User: The target is a Cro/Cl family transcriptional regulator from Pseudomonas: MDGNLGTRLKEERKRLLLSQHDFGAAGGVAENAQGHYERGERLPKSDYLMAVRKIGADVLYVLTGEHESVSSASLSNAEAKIVGHYRELDSIDKSSVSRIASSLSKE

The starting antibody Fv, with heavy (H:) and light (L:) chains each numbered sequentially, is: VH: EVKLEESGGGLVQPGGSMKLSCVASGFTSSRYWVNWVRQSPEKGLEWVAEIYISSSEIVTYYAESVKGRFTISSDKSKRSVYLQMNNLRAEDTGIYFCSLRINLAEYWGQGTLVTVSS VL: QAVVTQESALTTSPGETVTLTCRSSTGAVASGQIVNWVQEKPDHLFTGLIGGTSKRLPGVPARFSGSLIGDKAALTITGAQTDDEAIYFCALLQIEGVVFGGGTKLTVL

Computed backbone of the complex, before any changes:
């Protein structure tokens, strides 16, 4: 069951062979905060996500559950999946995803 | 095996322009970072510019000393990254390396010499 | 902006353990931001050694290790060899770009 942000964040950390302490530090947070993110008890902020992307974390996958793919004429497969998952979120989670997407796009 | 090859360096007068190329091969990742780094006797290693390349986005960053004068770009179909250098100054002289970062792994090319001299 | 400081030169002997250090003026290393280590050998041959502060890259000999010691990142060579004579740079990965240290010239006599 790899269906949430915290679980996918843990998956990416393990893929990179980093401890919670080292991965969290790369994102600018203490080991405790990293643990909270991975357990889904707290959502990471955009500056954290930008920092861990720097060391190879697939932030798009962490946010959406989708790896990169290509599809239909108007949206890539990844874009279509982001839209699909977004549509199923409650309003609080939609707001959070929108803030992350806005911040990562460097508006 | 990952290979990086820089080209395009040479002699140029102050105020001139030059375009460097970095061709990267031997990897399959769709997400990676490429940096231009220059080396001089006076300053040692100095980071110049960075590009993050993925299937959905491209993000660029520049050292303050080169903002507005240098542009990093890519052509994903050719596995190439470019550094357009305008309004060159004597302090831009150095050996320019591209480096490729895939996750934690980092690879370097052999460098191309840029000399800015009147 | 961050200044990354390394020892300018160190001398060791074959078989000895030597530790090179890397500190930032902003405390970023102390807070655990990622430090990479790169080796430069003659004719500008650069080889990545350590990524993610502590992870030895593929093909890098086991005698090289990365760690944090106090407020510094450290590269330790356990059982130095004569071909380890090189210049070693630390690189602090930031959200916007990379800051290199001045490099440490390691002499193995």
């Amino acid at each position: 069951m790899d269906g949430n942000l915290g679980t996918r964040l843990k998956e990416e950390r393990k893929r990179l062979l980093l401890s919670q302490h080292d991965f969290g530090a790369a994102g600018g947070v203490a080991e405790n905060a990293q643990g909270h993110y991975e357990r889904g008890e707290r959502l990471p902020k955009s500056d954290y996500l930008m920092a861990v992307r720097k060391i190879g974390a697939d932030v798009l996958y962490v946010l959406t559950g989708e790896h990169e793919s290509v599809s239909s004429a108007s949206l890539s497969n990844a874009e279509a999946k982001i839209v699909g998952h977004y549509r199923e979120l409650d309003s609080i989670d939609k707001s959070s995803v929108s803030r992350i997407a806005s911040s990562l796009s460097k508006e | 095996e990952v290979k990086l090859e820089e080209s395009g360096g040479g002699l140029v007068q102050p105020g001139g322009s030059m375009k460097l190329s970095c061709v990267a091969s031997g990897f399959t990742s769709s997400r990676y970072w490429v940096n231009w780094v220059r080396q001089s006797p006076e300053k040692g290693l100095e980071w110049v510019a960075e590009i993050y390349i993925s299937s959905s986005e491209i993000v660029t960053y520049y050292a303050e000393s080169v903002k507005g004068r240098f542009t990093i770009s890519s052509d994903k179909s050719k596995r190439s990254v470019y550094l357009q250098m305008n309004n060159l100054r004597a302090e831009d002289t150095g050996i320019y390396f591209c480096s490729l970062r895939i996750n934690l792994a980092e690879y370097w090319g052999q460098g191309t010499l840029v000399t800015v001299s009147s | 902006q961050a200044v990354v400081t390394q020892e300018s030169a160190l001398t060791t002997s074959p078989g000895e353990t030597v530790t090179l250090t890397c500190r930032s003026s902003t405390g970023a290393v102390a807070s655990g931001q990622i430090v990479n280590w790169v080796q430069e050998k003659p004719d500008h041959l650069f080889t990545g050694l350590i990524g993610g502060t502590s992870k030895r890259l593929p093909g890098v000999p086991a005698r090289f290790s990365g760690s944090l010691i106090g407020d510094k990142a450290a590269l330790t060579i356990t059982g130095a060899q004569t071909d380890d004579e090189a210049i070693y740079f630390c690189a602090l990965l930031q959200i916007e770009g990379v800051v290199f240290g001045g490099g440490t010239k390691l002499t193995v006599l």

Reply: All structures and binding outcomes here are computed predictions, not laboratory measurements.

User: Does changing H:tyrosine 52 to arginine and L:glycine 32 to arginine strengthen predicted binding?

Reply: No, predicted binding weakens greatly. H:Tyr52 lies against target Arg53, while L:Gly32 grazes target Ala25 and Ala26. The variant cannot be placed reliably. Repulsion from Arg53 is plausible, but either replacement could be responsible.

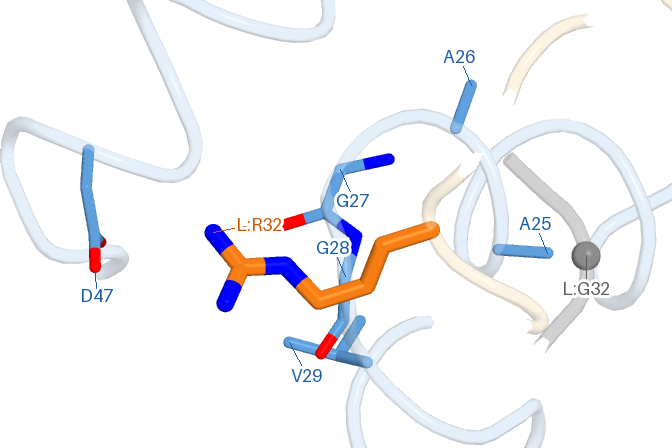
L:glycine 32 to arginine, overlaid on the earlier pose near target Ala25 and Ala26, with old in gray, new in orange and target in blue. The close-ups each come from a single predicted structure, whose polar contacts are dashed; the text follows the consensus of the predictions, so the two can differ.

User: Does H:glutamate 50 to isoleucine reduce modelled affinity?

Reply: Yes, modelled affinity drops sharply. H:Glu50 forms a salt bridge with target Lys54, which isoleucine cannot do. No dependable pose emerges, suggesting that this charge pair anchors the interface.

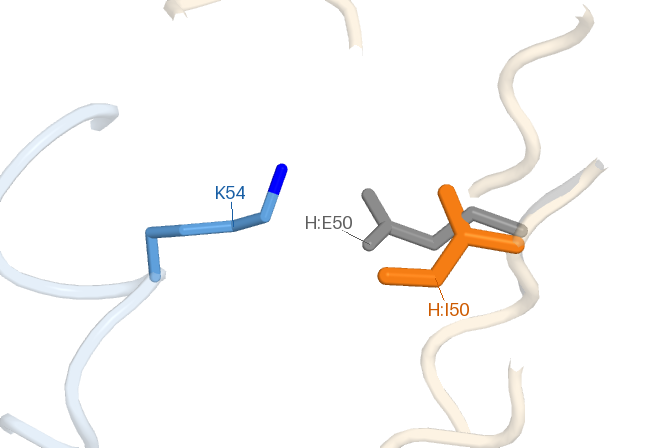
H:glutamate 50 to isoleucine, overlaid on the earlier pose beside target Lys54.

User: Following L:glycine 32 to phenylalanine and L:isoleucine 34 to valine, how does the binder compare?

Reply: It is predicted to bind better and becomes the baseline. Where glycine hardly reaches the target, L:Phe32 rests against target Gly27, Gly28, Asp47 and Ala51. L:Val34 keeps isoleucine's contacts with target Ala26 and Ile55. The ring probably helps by covering more surface, though this variant does not isolate it.

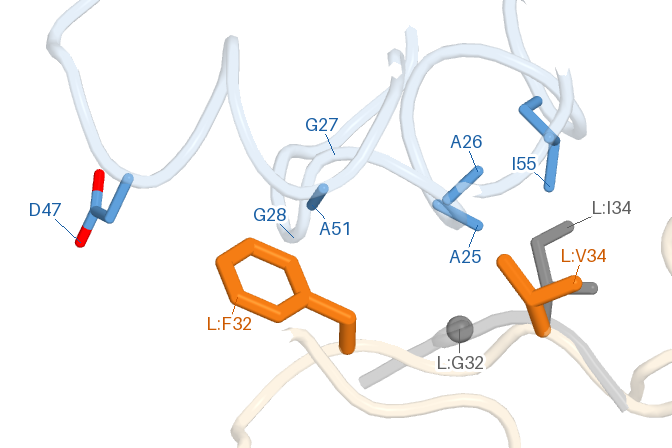
L:glycine 32 to phenylalanine and L:isoleucine 34 to valine, near target Ala26, Gly28, Asp47 and Ile55.

User: L:valine 34 to histidine would impair recognition. True?

Reply: True, predicted recognition suffers badly, with no trustworthy pose. Valine sits against target Ala26 and Ile55, a nonpolar patch that probably accommodates a larger, polar ring poorly.

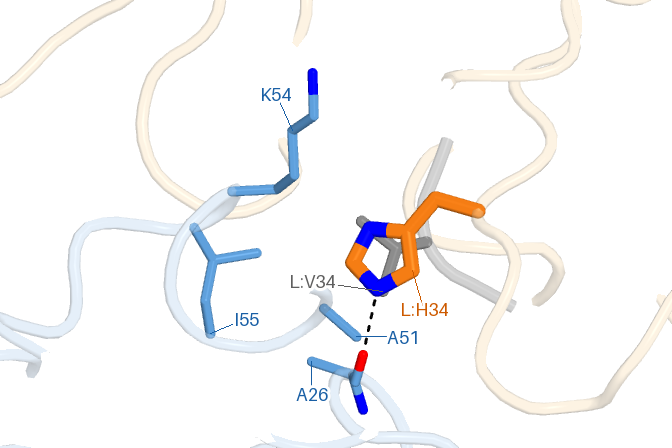
L:valine 34 to histidine, near target Ala26 and Ile55.

User: Does H:asparagine 103 to aspartate, with L:serine 54 to arginine, bring stronger predicted binding?

Reply: Yes, stronger binding is predicted, and both join the baseline. H:Asp103 keeps the contact with target Leu16, touches Gly56 and forms a salt bridge with Arg15. L:Arg54 replaces serine's hydrogen bond to target Asp22 with packing and a salt bridge. Either charge pair could help, despite L:Lys55 losing contact with target Leu18.

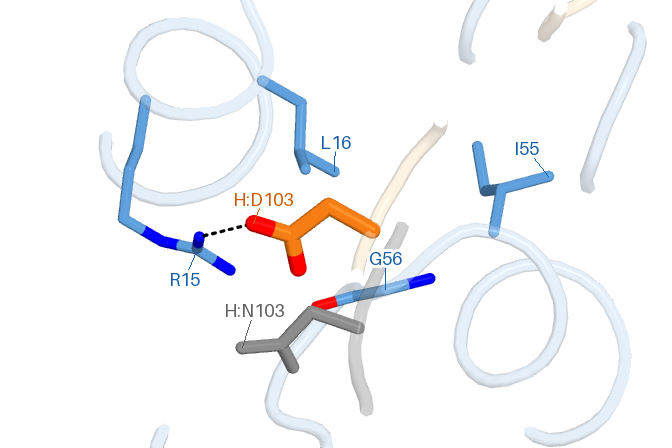
H:asparagine 103 to aspartate, near target Arg15, Leu16 and Gly56.

User: Do H:tyrosine 52 to valine and L:glutamate 96 to aspartate lower expected affinity?

Reply: Yes, expected affinity falls steeply, and the pose is uncertain. Valine may be too short to replace tyrosine against target Arg53. L:Glu96 only brushes target Lys54, but its shortening could also matter.

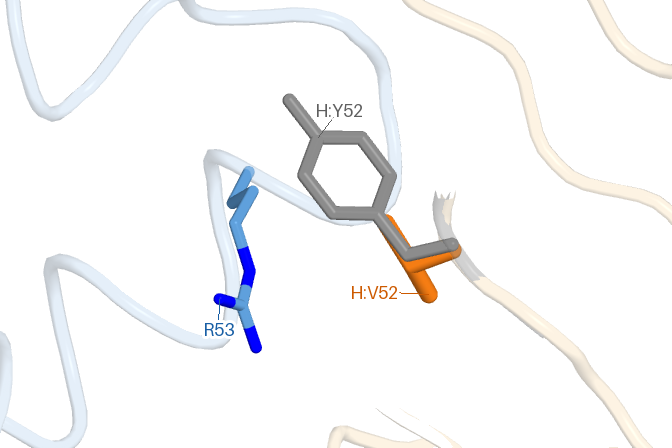
H:tyrosine 52 to valine, overlaid on the earlier pose beside target Arg53.

User: After L:glutamine 94 to proline, how does binding compare?

Reply: It is computed to be better, so proline stays. The backbone hydrogen bond to target Lys54 persists and L:Ile95 adds its own, while H:Leu104 loses contact with target Ile55. Proline restricts the backbone and may hold this loop in a shape that suits the lysine.

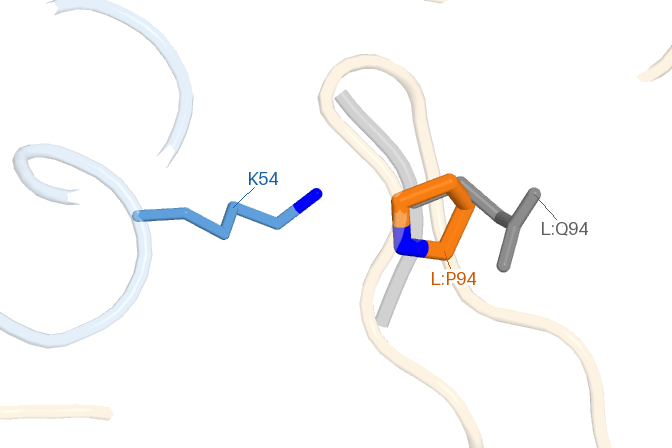
L:glutamine 94 to proline, beside target Lys54.

User: H:aspartate 103 to asparagine, with L:glycine 97 to glutamine, would impair recognition. True?

Reply: True, modelled recognition is much poorer. H:Asn103 still touches target Leu16 but lacks the Arg15 salt bridge. L:Gln97 retains the backbone hydrogen bond to target Lys54, while L:Phe32 loses target Gly28 and Val29. The missing charge is a likely cause, though glutamine may contribute.

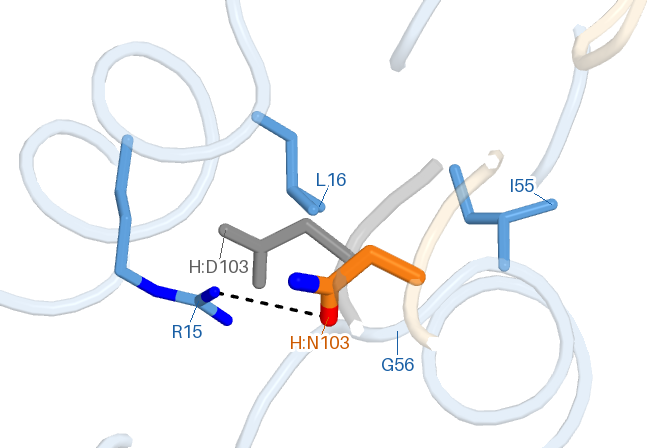
H:aspartate 103 to asparagine, near target Arg15 and Leu16.

User: Does H:aspartate 103 to leucine strengthen computed binding?

Reply: No, computed binding is far weaker, without a convincing pose. Leucine might suit target Leu16 but cannot pair with Arg15, so this lone replacement suggests that aspartate's charge matters.

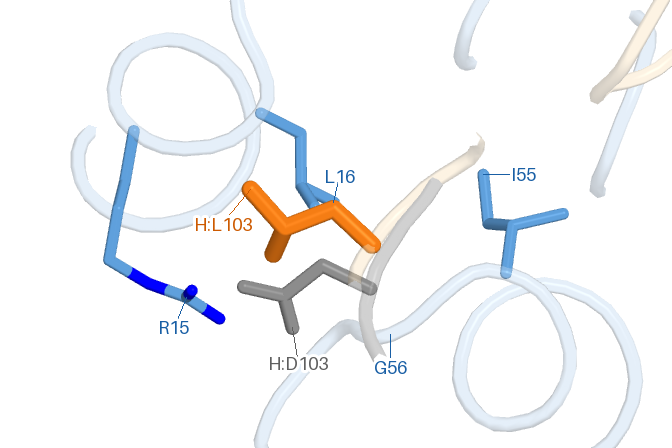
H:aspartate 103 to leucine, near target Arg15 and Leu16.

User: Do H:tyrosine 52 to aspartate and L:glycine 52 to alanine reduce predicted affinity?

Reply: Yes, predicted affinity decreases greatly. H:Asp52 trades packing on target Arg53 for a salt bridge, and L:Ala52 meets target Leu18, which glycine only skims. However, the binder shifts. Despite other new contacts, H:Arg31 loses its salt bridge to target Asp58, and H:Trp33 loses its hold on the target's Arg53 backbone and Lys54. These losses apparently outweigh the gains.

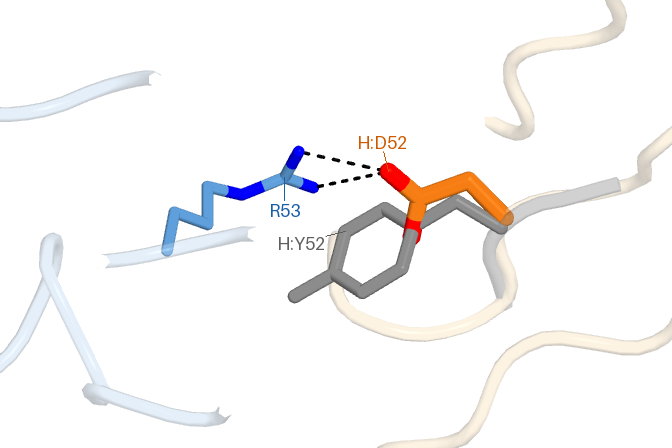
H:tyrosine 52 to aspartate, beside target Arg53.

User: With H:arginine 31 to tyrosine and L:proline 94 to aspartate, how does the binder fare?

Reply: It is expected to bind far worse, and its placement is unclear. H:Arg31 pairs with target Asp58, touches Glu68 and hydrogen-bonds to the Gly56 backbone. Tyrosine cannot keep that salt bridge, and removing proline may loosen the loop around target Lys54.

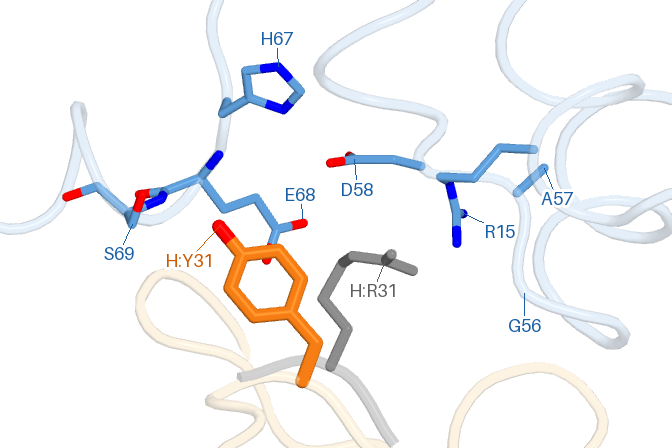
H:arginine 31 to tyrosine, overlaid on the earlier pose near target Gly56, Asp58 and Glu68.

User: L:glutamine 33 to asparagine would impair recognition. True?

Reply: Not true; predicted recognition stays about level, and the baseline keeps glutamine. A glancing contact with target Ala25 becomes a hydrogen bond between backbones, with no evident benefit.

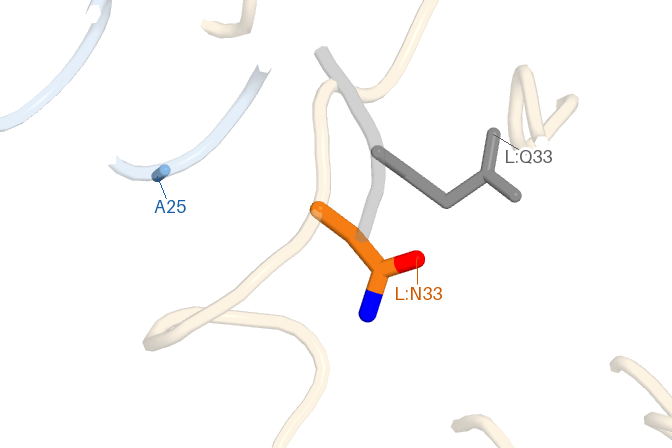
L:glutamine 33 to asparagine, beside target Ala25.

User: Do H:glutamate 57 to aspartate and H:aspartate 103 to serine strengthen modelled binding?

Reply: No, modelled binding weakens severely, leaving no reliable pose. The original residues form salt bridges with target Arg53 and Arg15, respectively. The shorter aspartate may not reach, and serine has no charge, so both pairs are at risk.

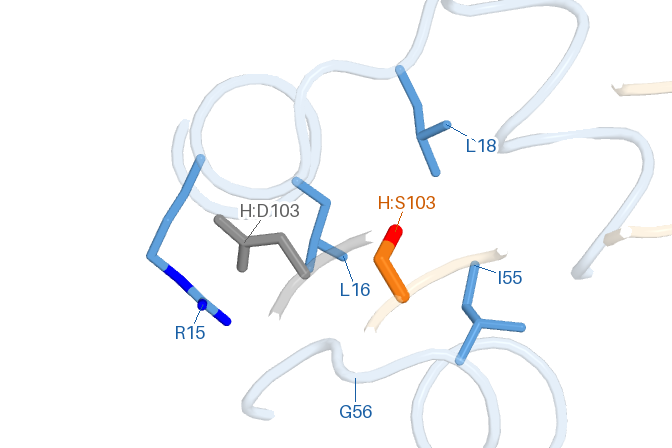
H:aspartate 103 to serine, near target Arg15 and Leu16.

User: Do H:aspartate 103 to proline and H:leucine 104 to methionine lower computed affinity?

Reply: Yes, computed affinity is far lower, and the new contacts are uncertain. Proline removes the charge facing target Arg15 and may bend the loop, while methionine may fit target Leu18 less well than leucine does.

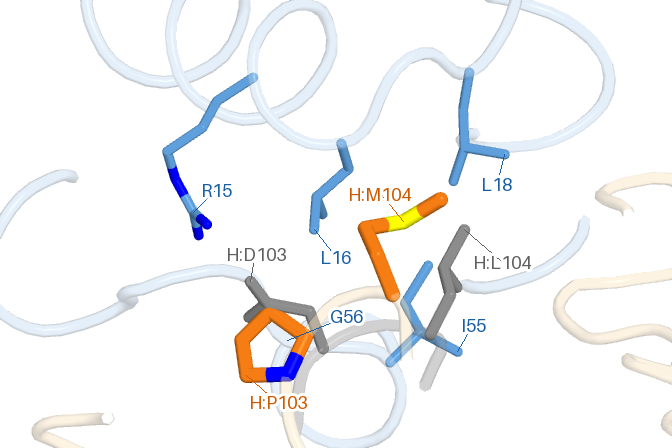
H:aspartate 103 to proline and H:leucine 104 to methionine, overlaid on the earlier pose near target Arg15 and Leu18.

User: Following L:valine 34 to isoleucine, how does binding compare?

Reply: It is predicted to be comparable, and valine stays. Both side chains contact target Ala26 and Ile55. This reversal suggests that L:Phe32 supplies the gain in their earlier joint variant.

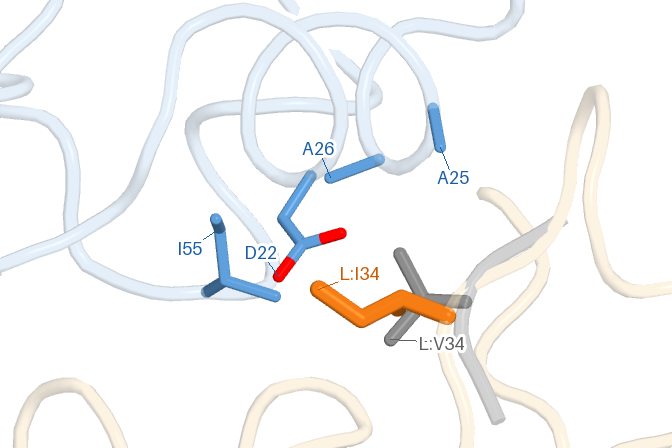
L:valine 34 to isoleucine, near target Ala26 and Ile55.

User: H:leucine 104 to alanine, with L:leucine 93 to glutamine, would impair recognition. True?

Reply: True, a large loss is predicted, with no credible pose. H:Leu104 touches target Leu18, and L:Leu93 lies along target Lys54. Shrinking one and making the other polar probably sacrifices nonpolar packing, though their effects cannot be separated.

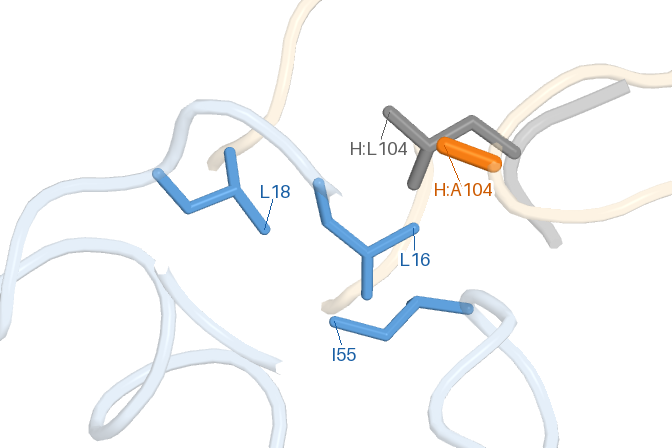
H:leucine 104 to alanine, near target Leu16, Leu18 and Ile55.

User: Do H:serine 55 to threonine and L:glycine 52 to isoleucine bring stronger expected binding?

Reply: No, expected binding weakens. H:Thr55 touches and hydrogen-bonds to target Glu68, replacing serine's backbone bond. L:Ile52 presses against target Leu18 and Ile55 where glycine makes little contact, but H:Leu104 loses Leu18 and L:Lys55 loses target Leu17. The added bulk may displace its neighbours.

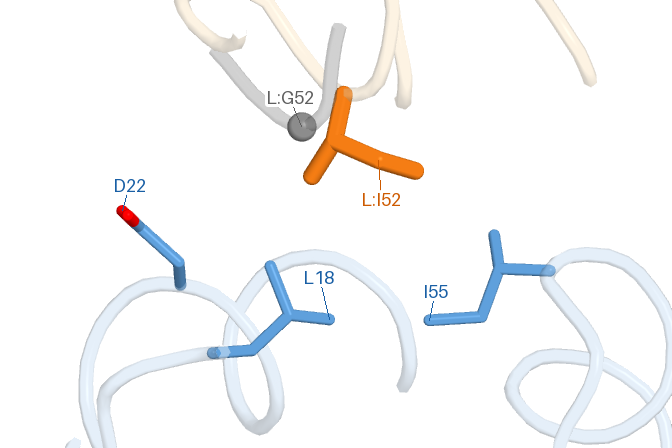
L:glycine 52 to isoleucine, near target Leu18, Asp22 and Ile55.

User: Do H:tyrosine 52 to lysine and L:leucine 93 to valine reduce modelled affinity?

Reply: Yes, modelled affinity falls a long way, and the pose is unresolved. Lysine puts a positive charge where tyrosine meets target Arg53, and valine may reach target Lys54 less well than leucine. Either could hurt.

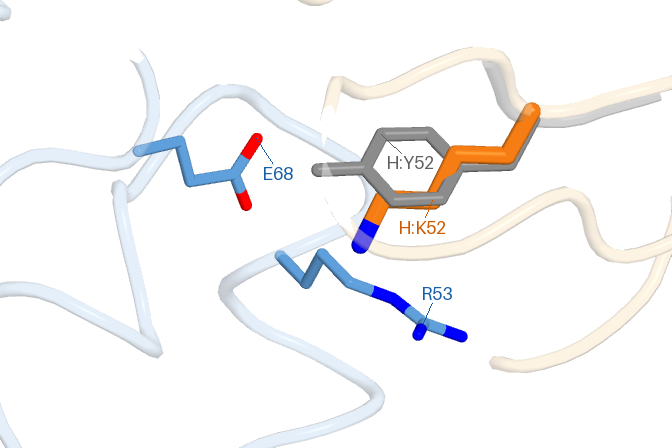
H:tyrosine 52 to lysine, overlaid on the earlier pose near target Arg53 and Glu68.

User: Which design is best overall?

Reply: The design carrying H:Asp103, L:Phe32, L:Val34, L:Arg54 and L:Pro94 is predicted to bind far better than the start, with moderate confidence in its interface: VH: EVKLEESGGGLVQPGGSMKLSCVASGFTSSRYWVNWVRQSPEKGLEWVAEIYISSSEIVTYYAESVKGRFTISSDKSKRSVYLQMNNLRAEDTGIYFCSLRIDLAEYWGQGTLVTVSS VL: QAVVTQESALTTSPGETVTLTCRSSTGAVASFQVVNWVQEKPDHLFTGLIGGTRKRLPGVPARFSGSLIGDKAALTITGAQTDDEAIYFCALLPIEGVVFGGGTKLTVL

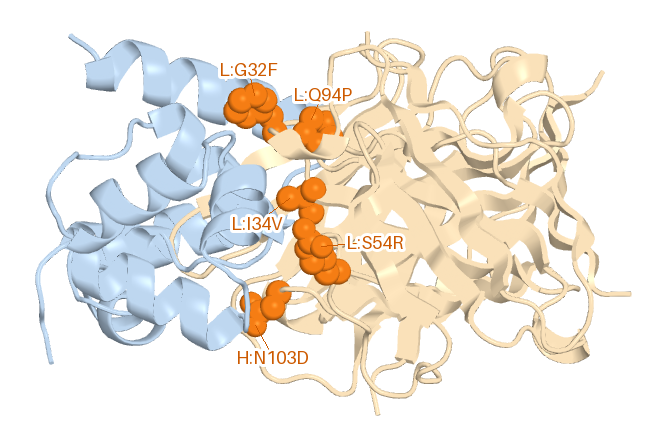
The final complex, with target in pale blue, binder in pale orange and changed side chains as orange spheres.

User: What does this target want from a binder?

Reply: The predictions favor complementary charges: H:Glu50 for target Lys54 and H:Asp103 for target Arg15, each supported by a lone replacement. H:Glu57, H:Arg31 and L:Arg54 pair with target Arg53, Asp58 and Asp22, respectively, though their evidence comes from combined replacements. Target Lys54 is central, also meeting H:Trp33, L:Leu93 and the backbone of a loop where L:Pro94 is favored.

Around these, the predictions favor aromatic rings at H:52 and L:32, valine or isoleucine at L:34, and keeping the leucines at H:104 and L:93. They argue against removing the paired acids, placing histidine at L:34 and, less certainly, enlarging L:Gly52. A new contact appears to be worth little if it costs established ones.